# Learning an Antibody Interface on a Coil Containing Protein, One Replacement at a Time

The target is Coil containing protein, possibly one domain of a longer chain.

Target sequence: MAIKTLNKYRDSKGEEHLIAEMKTAKLTKAYQSNFAKLKTVKRAIKVKGYANPVQERRVKELDLVVKSLKAELVIRNPFDLDGILNHGI

The binder is an antibody Fv, with a heavy chain variable domain (HC) and a light chain variable domain (LC).

Starting design: VH: EVQLVESGGGLVQPGGSLKLSCAASGFSGTIIFYHWVRQASGKGLEWVGRIMSKASDYATAYAASMRGRLTISRDDSKNTAFLQMNSLKSDDTAMYYCVIQVRLETDQWGQGTLVTVSS VL: DIVMTQSPLSLSVTPGEPASISCRSSQSLYFFNDYTMLEWYLQKPGQSPQPLIYLASNRASGVPDRFSGSGSGTDFTLKIIRVEAEDAGTYYCMQGFGAPRTFGQGTRLEIK

Every structure and every change in binding described here is computed by a model, not observed in an experiment. Residues are numbered sequentially along each chain shown, not by an antibody scheme.

The starting design sits against helical surface of the target, near Ala20 and Glu21 and along the stretch from Lys70 to Arg76, with the loop around Thr5 and Asn7 close by. The site mixes greasy residues (Ala71, Val74, Ile75) with many charged ones (Glu21, Lys23, Lys70, Arg76). HC loops cover Ala20, Lys23, Ile75 and Arg76, while LC loops lie mostly over Lys70, Val74 and Leu85. Each variant below is compared with the incumbent, the best design so far, which at first is the starting design.

## 1. LC M37D

Is binding to the target enhanced by the M37D variant, in CDR-L1 of LC?

Prediction: No, essentially unaltered, so the incumbent stays. LC Met37 rests against target Val74, a greasy contact that suits a greasy side chain. Asp37 is charged and has no clearly placed contact in the model. Since the predicted binding holds level, the Met37 contact probably contributes little.

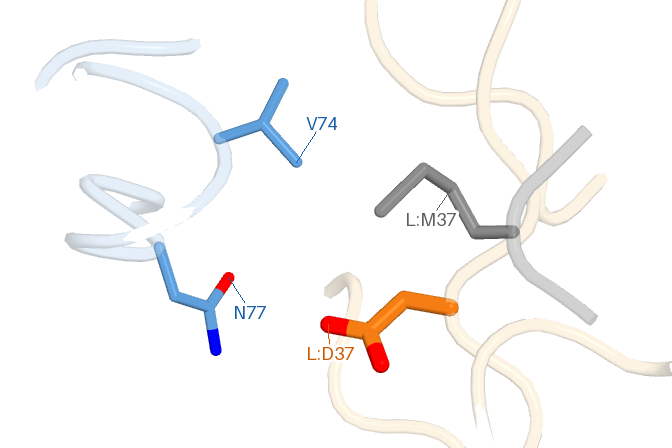
Close-up of LC M37D near target Val74 and Asn77, with the old side chain gray, the new one orange and the target's residues blue. The close-ups each come from a single predicted structure, whose polar contacts are dashed; the discussion ignores those that don't recur across predictions.

## 2. HC S56K

I would appreciate it if you could let me know whether the S56K substitution, in CDR-H2 of HC, tends to improve or spoil binding to the target.

Prediction: It tends to spoil it, and the incumbent is kept. HC Ser56 is small and only grazes target Thr24 and Arg76. Lys56 is not placed with any confidence. A likely reason is that the replacement is both longer and positively charged, next to an arginine that is positive too.

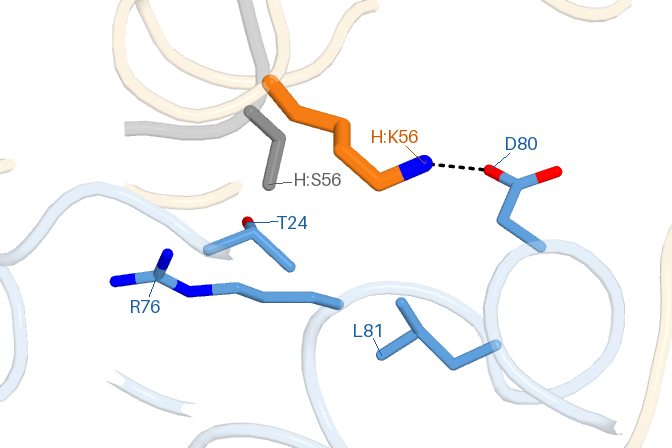
Close-up of HC S56K with target Thr24, Arg76, Asp80 and Leu81.

## 3. HC S56W

True or false: S56W, at the same HC position, makes the binder a weaker binder of the target.

Prediction: True, it becomes weaker, so Ser56 remains in the incumbent. Trp56 brings a large aromatic ring and no charge, yet the model finds no dependable position for it either. Bulk is the feature it shares with Lys56, which suggests that this spot near Thr24 and Arg76 has little room for a big side chain.

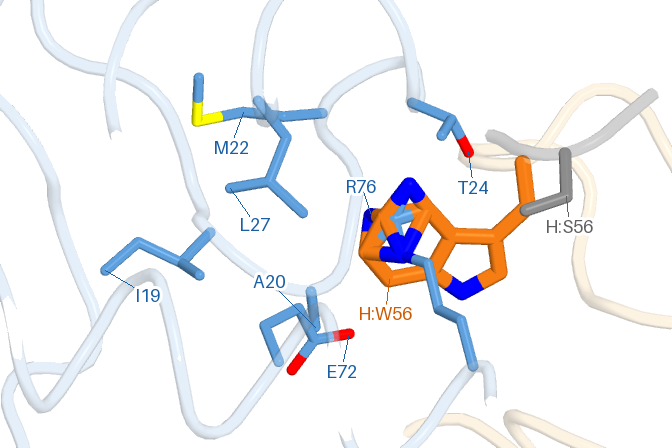
Close-up of HC S56W with target Ala20, Thr24, Glu72 and Arg76 among the residues drawn.

## 4. HC I32W / LC D34N

Label the I32W/D34N variant, which pairs a CDR-H1 replacement in HC with a CDR-L1 replacement in LC, as gain, loss, or neutral with respect to binding.

Prediction: Loss, and neither replacement is carried forward. In the incumbent, HC Ile32 lies against target Ala20 and Ile75, and LC Asp34 forms a salt bridge with Lys70. Neither new side chain is placed confidently. Asn34 is neutral and cannot keep the salt bridge, which may contribute, but the two were changed together and their shares cannot be separated.

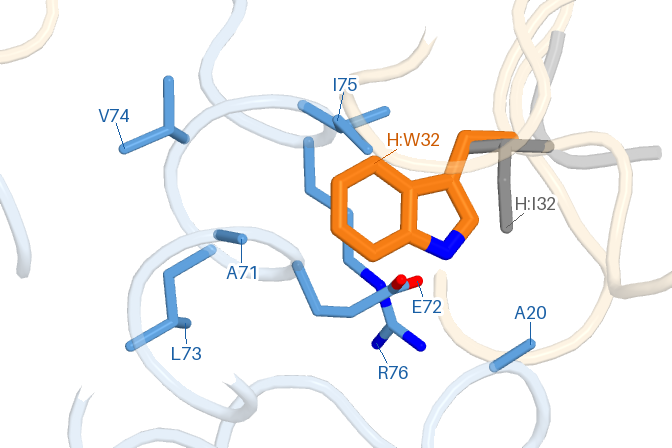
Close-up of HC I32W, laid onto the earlier design's pose, with target Ala20, Glu72, Ile75 and Arg76 among the residues drawn.

## 5. HC M52F / HC S56K

Is binding to the target enhanced by the M52F/S56K variant, with both replacements in CDR-H2 of HC?

Prediction: No, diminished, and the incumbent stands. HC Met52 lies along target Arg76, while Ser56 only grazes Arg76 and Thr24. Both new side chains lack a trustworthy position. S56K is already predicted to weaken binding by itself, so it may account for this result; what Phe52 adds or costs remains unknown.

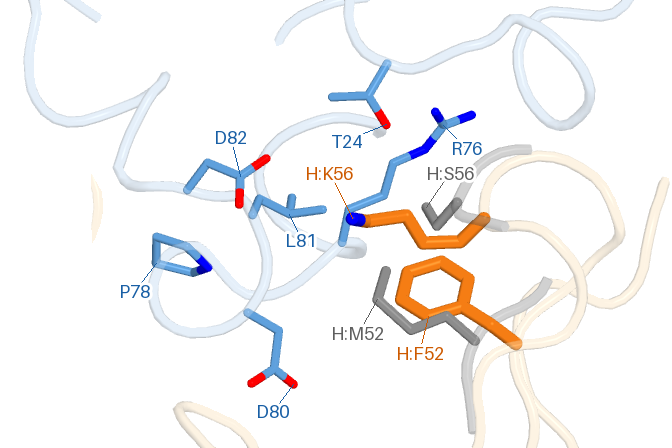
Close-up of HC M52F and S56K with target Thr24, Arg76, Asp80 and Asp82 among the residues drawn.

## 6. HC I31T / HC S56A

I would appreciate it if you could let me know whether the I31T/S56A substitution, in CDR-H1 and CDR-H2 of HC, tends to improve or spoil binding to the target.

Prediction: It tends to improve it, by a large margin, and this variant becomes the incumbent. HC Ile31 has no steady contact beforehand; Thr31 settles against target Ala20 and Glu21. Ala56 now meets Arg76, where Ser56 only grazed it. LC Tyr35 also reaches Ile3, while HC Thr30 and Ile32 give up their contacts with Ala20 and Ile75. Compact side chains seem to suit this crowded edge, though the gain belongs to the pair.

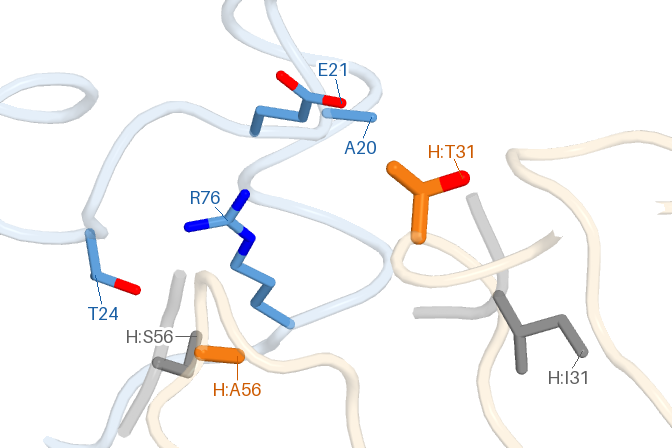
Close-up of HC I31T and S56A with target Ala20, Glu21, Thr24 and Arg76.

## 7. LC F32Q

True or false: F32Q, in CDR-L1 of LC, makes the binder a weaker binder of the target.

Prediction: False, it becomes a stronger binder, and Gln32 joins the incumbent. This is surprising locally. LC Phe32 covers target Lys70, Val74, Leu81 and Leu85 and hydrogen-bonds to Lys70 through its backbone, whereas Gln32 has only slight contact with Lys70, Leu85 and Asn86. LC Asp34 also loses its salt bridge with Lys70, and Met37 its contact with Val74. The compensation may lie in HC, where Arg103 now pairs with oppositely charged Glu72 and lies against Ile75.

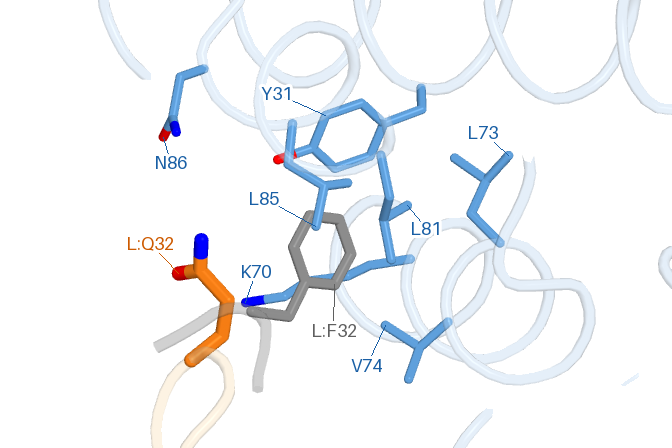
Close-up of LC F32Q with target Lys70, Val74, Leu85 and Asn86 among the residues drawn.

## 8. HC R103N

Label the R103N variant, in CDR-H3 of HC, as gain, loss, or neutral with respect to binding.

Prediction: Loss, so Arg103 stays. In the incumbent, its side chain forms a salt bridge with target Glu72, hydrogen-bonds to the backbone of Ser68 and lies against Ile75. Asn103 keeps only a faint touch on Ile75. Being shorter and uncharged, it probably cannot replace the pairing with Glu72. New contacts elsewhere, including a salt bridge from LC Asp34 to Lys70, do not make up the difference in the prediction.

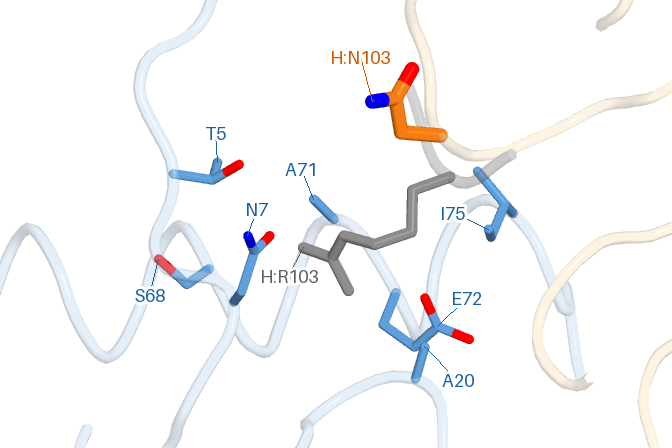
Close-up of HC R103N with target Ser68, Ala71, Glu72 and Ile75 among the residues drawn.

## 9. HC A55E / HC D57Y

Is binding to the target enhanced by the A55E/D57Y variant, with both replacements in CDR-H2 of HC?

Prediction: No, greatly diminished, and the incumbent is unchanged. HC Ala55 sits against target Glu21 and hydrogen-bonds to Arg76 through its backbone, while Asp57 forms a salt bridge with Lys23. Neither replacement has a reliable position. Tyr57 carries no negative charge to pair with Lys23, a plausible part of the loss, but Glu55 arrives with it and may matter as much.

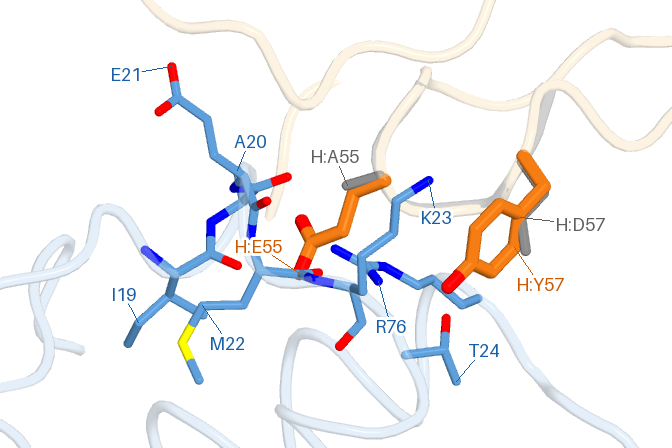
Close-up of HC A55E and D57Y, laid onto the earlier design's pose, with target Glu21, Lys23, Thr24 and Arg76 among the residues drawn.

## 10. HC L104W

I would appreciate it if you could let me know whether the L104W substitution, in CDR-H3 of HC, tends to improve or spoil binding to the target.

Prediction: It seems to do neither, and Leu104 is retained. HC Leu104 rests on target Ala71 and Ile75. Trp104 keeps both, adds Ile3 and Val74, and hydrogen-bonds to the backbone of Ala71. Meanwhile LC Tyr35 loses its hydrogen bond to the backbone of Lys67. Gains and losses may roughly cancel; a longer set of contacts does not guarantee stronger predicted binding.

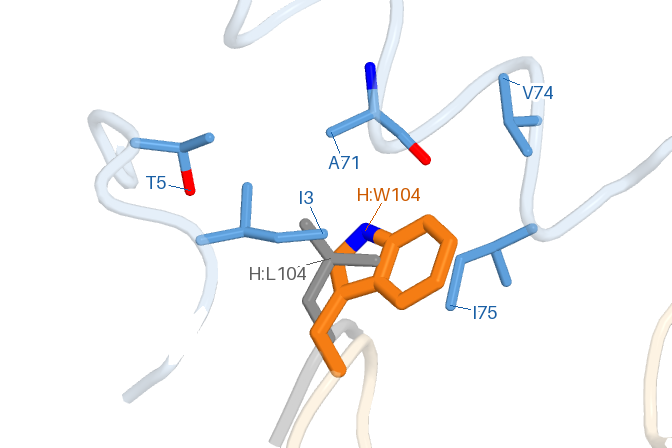
Close-up of HC L104W with target Ile3, Ala71, Val74 and Ile75 among the residues drawn.

## 11. LC Y35D

True or false: Y35D, in CDR-L1 of LC, makes the binder a weaker binder of the target.

Prediction: True, it becomes weaker, and Tyr35 stays in the incumbent. LC Tyr35 spreads over target Lys70, Ala71 and Val74, and its side chain hydrogen-bonds to the backbone of Lys67. Asp35 retains only a light touch on Ile3. The likely cost is the broad aromatic surface, which a small charged side chain cannot supply. A new contact between LC Asn58 and Ala2 does not offset it.

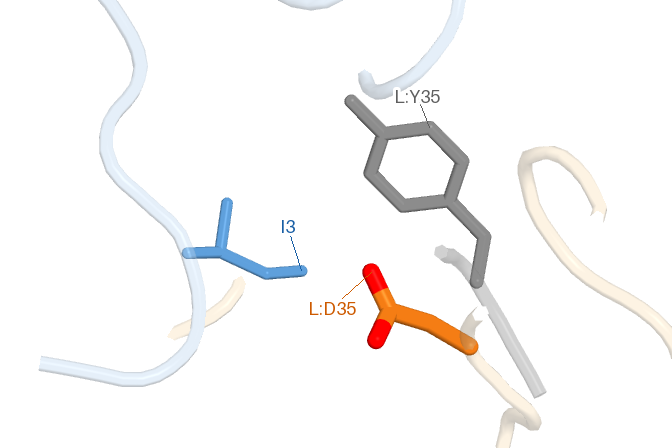
Close-up of LC Y35D near target Ile3, with the old binder laid onto the new pose.

## 12. HC D57Y / HC R103H

Label the D57Y/R103H variant, with replacements in CDR-H2 and CDR-H3 of HC, as gain, loss, or neutral with respect to binding.

Prediction: Loss, and a large one, so both original residues remain. HC Asp57 pairs with target Lys23, and Arg103 with Glu72. Tyr57 is uncharged, and histidine is usually much less positively charged than arginine, so both salt bridges are probably compromised. Neither new side chain is placed confidently. R103N alone already predicts a loss, but this pair does not show how much each replacement costs.

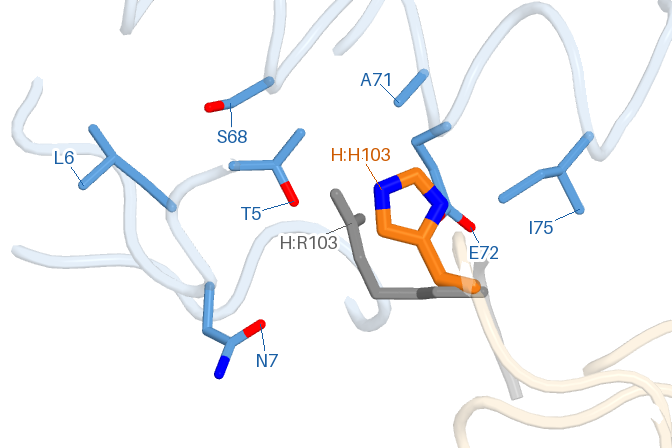
Close-up of HC R103H, laid onto the earlier design's pose, with target Asn7, Ser68, Glu72 and Ile75 among the residues drawn.

## 13. LC Y35K

Is binding to the target enhanced by the Y35K variant, in CDR-L1 of LC?

Prediction: No, greatly diminished, and the incumbent holds. Lys35, like Asp35, loses the tyrosine's contacts with target Lys67, Lys70, Ala71 and Val74 and keeps just a light touch on Ile3. Both replacements lack the aromatic ring. Lysine also adds positive charge near Lys67 and Lys70, which may be why its predicted loss is larger than aspartate's.

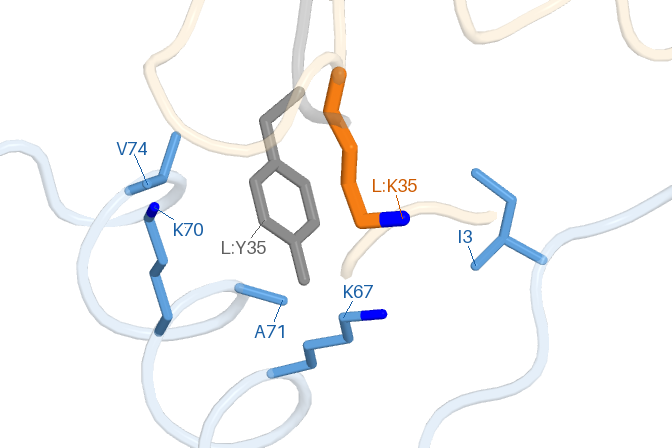
Close-up of LC Y35K with target Ile3, Lys67, Lys70, Ala71 and Val74.

## 14. HC F33L / LC Y35H

I would appreciate it if you could let me know whether the F33L/Y35H substitution, in CDR-H1 of HC and CDR-L1 of LC, tends to improve or spoil binding to the target.

Prediction: It tends to spoil it, severely, and neither replacement is kept. HC Phe33 contacts target Ile75, and LC Tyr35 has the broad role already described. Neither new side chain has a dependable position. Histidine keeps a ring, but a smaller and more polar one, which may cover this patch less well. The effect of Leu33 cannot be judged separately.

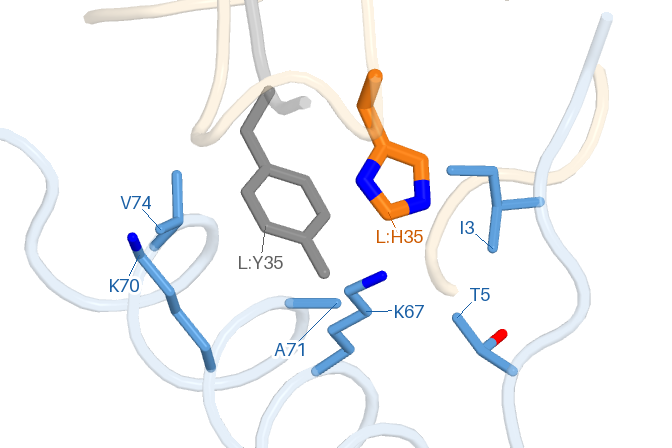
Close-up of LC Y35H with target Ile3, Lys67, Lys70 and Val74 among the residues drawn.

## 15. HC A55K / LC F31L

True or false: A55K/F31L, in CDR-H2 of HC and CDR-L1 of LC, makes the binder a weaker binder of the target.

Prediction: True, it becomes much weaker, and the incumbent survives. HC Ala55 lies against target Glu21, and LC Phe31 against Val74, Leu81 and Leu85. The model places neither replacement reliably. Lys55 could in principle attract Glu21, yet no such pairing appears. Leu31 is greasy but offers less surface than phenylalanine. Which replacement does the damage is unresolved.

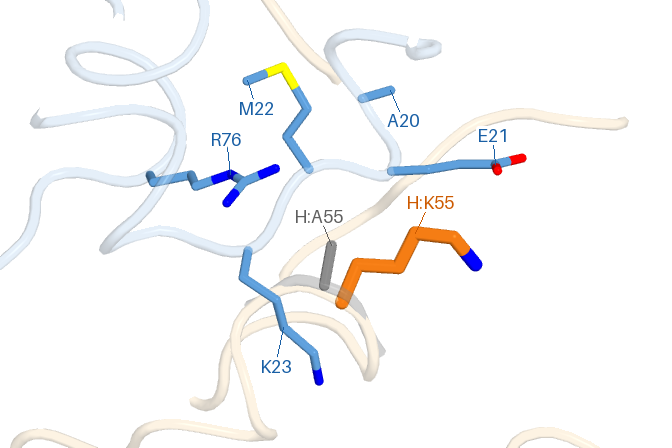
Close-up of HC A55K with target Ala20, Glu21, Lys23 and Arg76 among the residues drawn.

## 16. HC M52L / LC N58P

Label the M52L/N58P variant, with replacements in CDR-H2 of HC and CDR-L2 of LC, as gain, loss, or neutral with respect to binding.

Prediction: Gain, and the variant becomes the incumbent. HC Leu52 keeps the contact with target Arg76 that Met52 had. LC Asn58 only brushes Met1 and Ala2, whereas Pro58 rests on Ile3, a sensible match of nonpolar surfaces. LC Asn33 and Phe97 also reach Val74. In exchange, HC Lys54 and Ala55 lose backbone hydrogen bonds to Lys23 and Arg76, and Leu104 leaves Ile75. The credit stays with the pair.

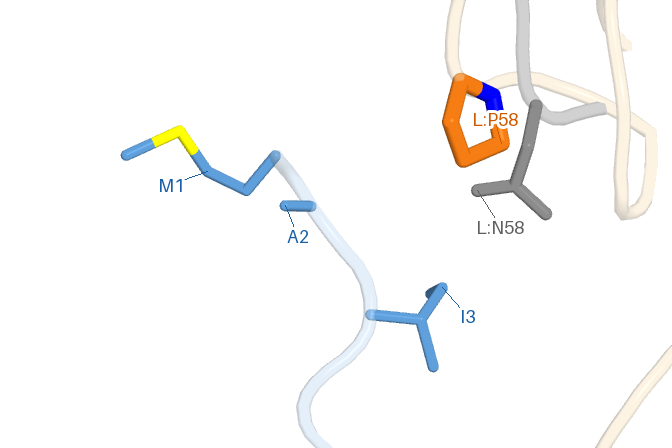
Close-up of LC N58P with target Met1, Ala2 and Ile3.

## 17. LC P58D

Is binding to the target enhanced by the P58D variant, in CDR-L2 of LC?

Prediction: No, essentially unaltered, and Pro58 stays. LC Pro58 rests on target Ile3; Asp58 shifts to Met1 instead. One modest contact seems to stand in for another, so the model shows no strong demand for proline here.

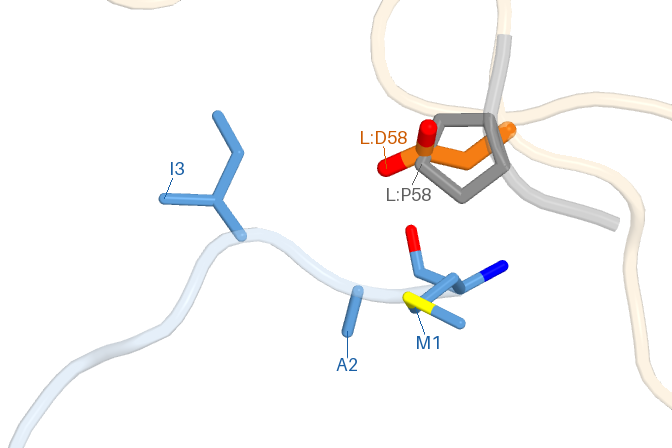
Close-up of LC P58D with target Met1, Ala2 and Ile3.

## The best design

The overall best is the variant that brought in M52L/N58P. Relative to the start it carries I31T, M52L and S56A in HC, and F32Q and N58P in LC. Its binding is predicted to be far stronger than the starting design's, and the model is moderately confident of the interface.

Final design: VH: EVQLVESGGGLVQPGGSLKLSCAASGFSGTTIFYHWVRQASGKGLEWVGRILSKAADYATAYAASMRGRLTISRDDSKNTAFLQMNSLKSDDTAMYYCVIQVRLETDQWGQGTLVTVSS VL: DIVMTQSPLSLSVTPGEPASISCRSSQSLYFQNDYTMLEWYLQKPGQSPQPLIYLASPRASGVPDRFSGSGSGTDFTLKIIRVEAEDAGTYYCMQGFGAPRTFGQGTRLEIK

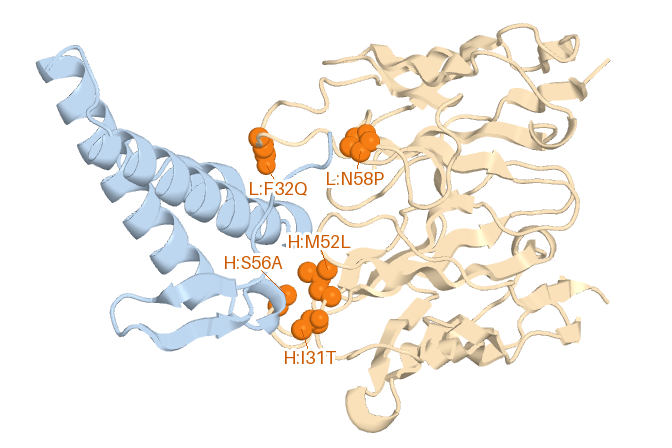
The whole final complex, with the target pale blue, the binder pale orange and the side chains that differ from the start shown as orange spheres.

## What this target wants from a binder

The predictions favor a broad aromatic side chain at LC position 35, where tyrosine covers Ala71 and nearby loop residues of the target. Aspartate and lysine each weaken predicted binding alone, and histidine appears in a losing pair. They also favor arginine at HC position 103, opposite Glu72: asparagine alone is worse, and histidine falls within a pair that is much worse.

In CDR-H2, small side chains look best near Glu21 and Arg76. At HC 56, lysine and tryptophan each lose, while alanine belongs to a strongly improved pair. Alanine at HC 55 is worth keeping, since glutamate and lysine both occur in much weaker pairs, though neither was tried alone. The same caution applies to HC Asp57, which pairs with Lys23: tyrosine there features in two poor pairs.

At LC 32, glutamine is predicted to beat phenylalanine, so more greasy surface is not always better. Other positions look tolerant: LC 37 accepts aspartate, HC 104 accepts tryptophan, and LC 58 accepts aspartate in place of proline, all with little predicted change. HC 31 and 52 carry replacements from improved pairs, so their separate value is unproven.

In short, the predictions favor keeping opposite charges facing Lys23 and Glu72, an aromatic ring at LC 35, and compact residues in CDR-H2. They advise against bulk at HC 56 and against giving up the charge at HC 103.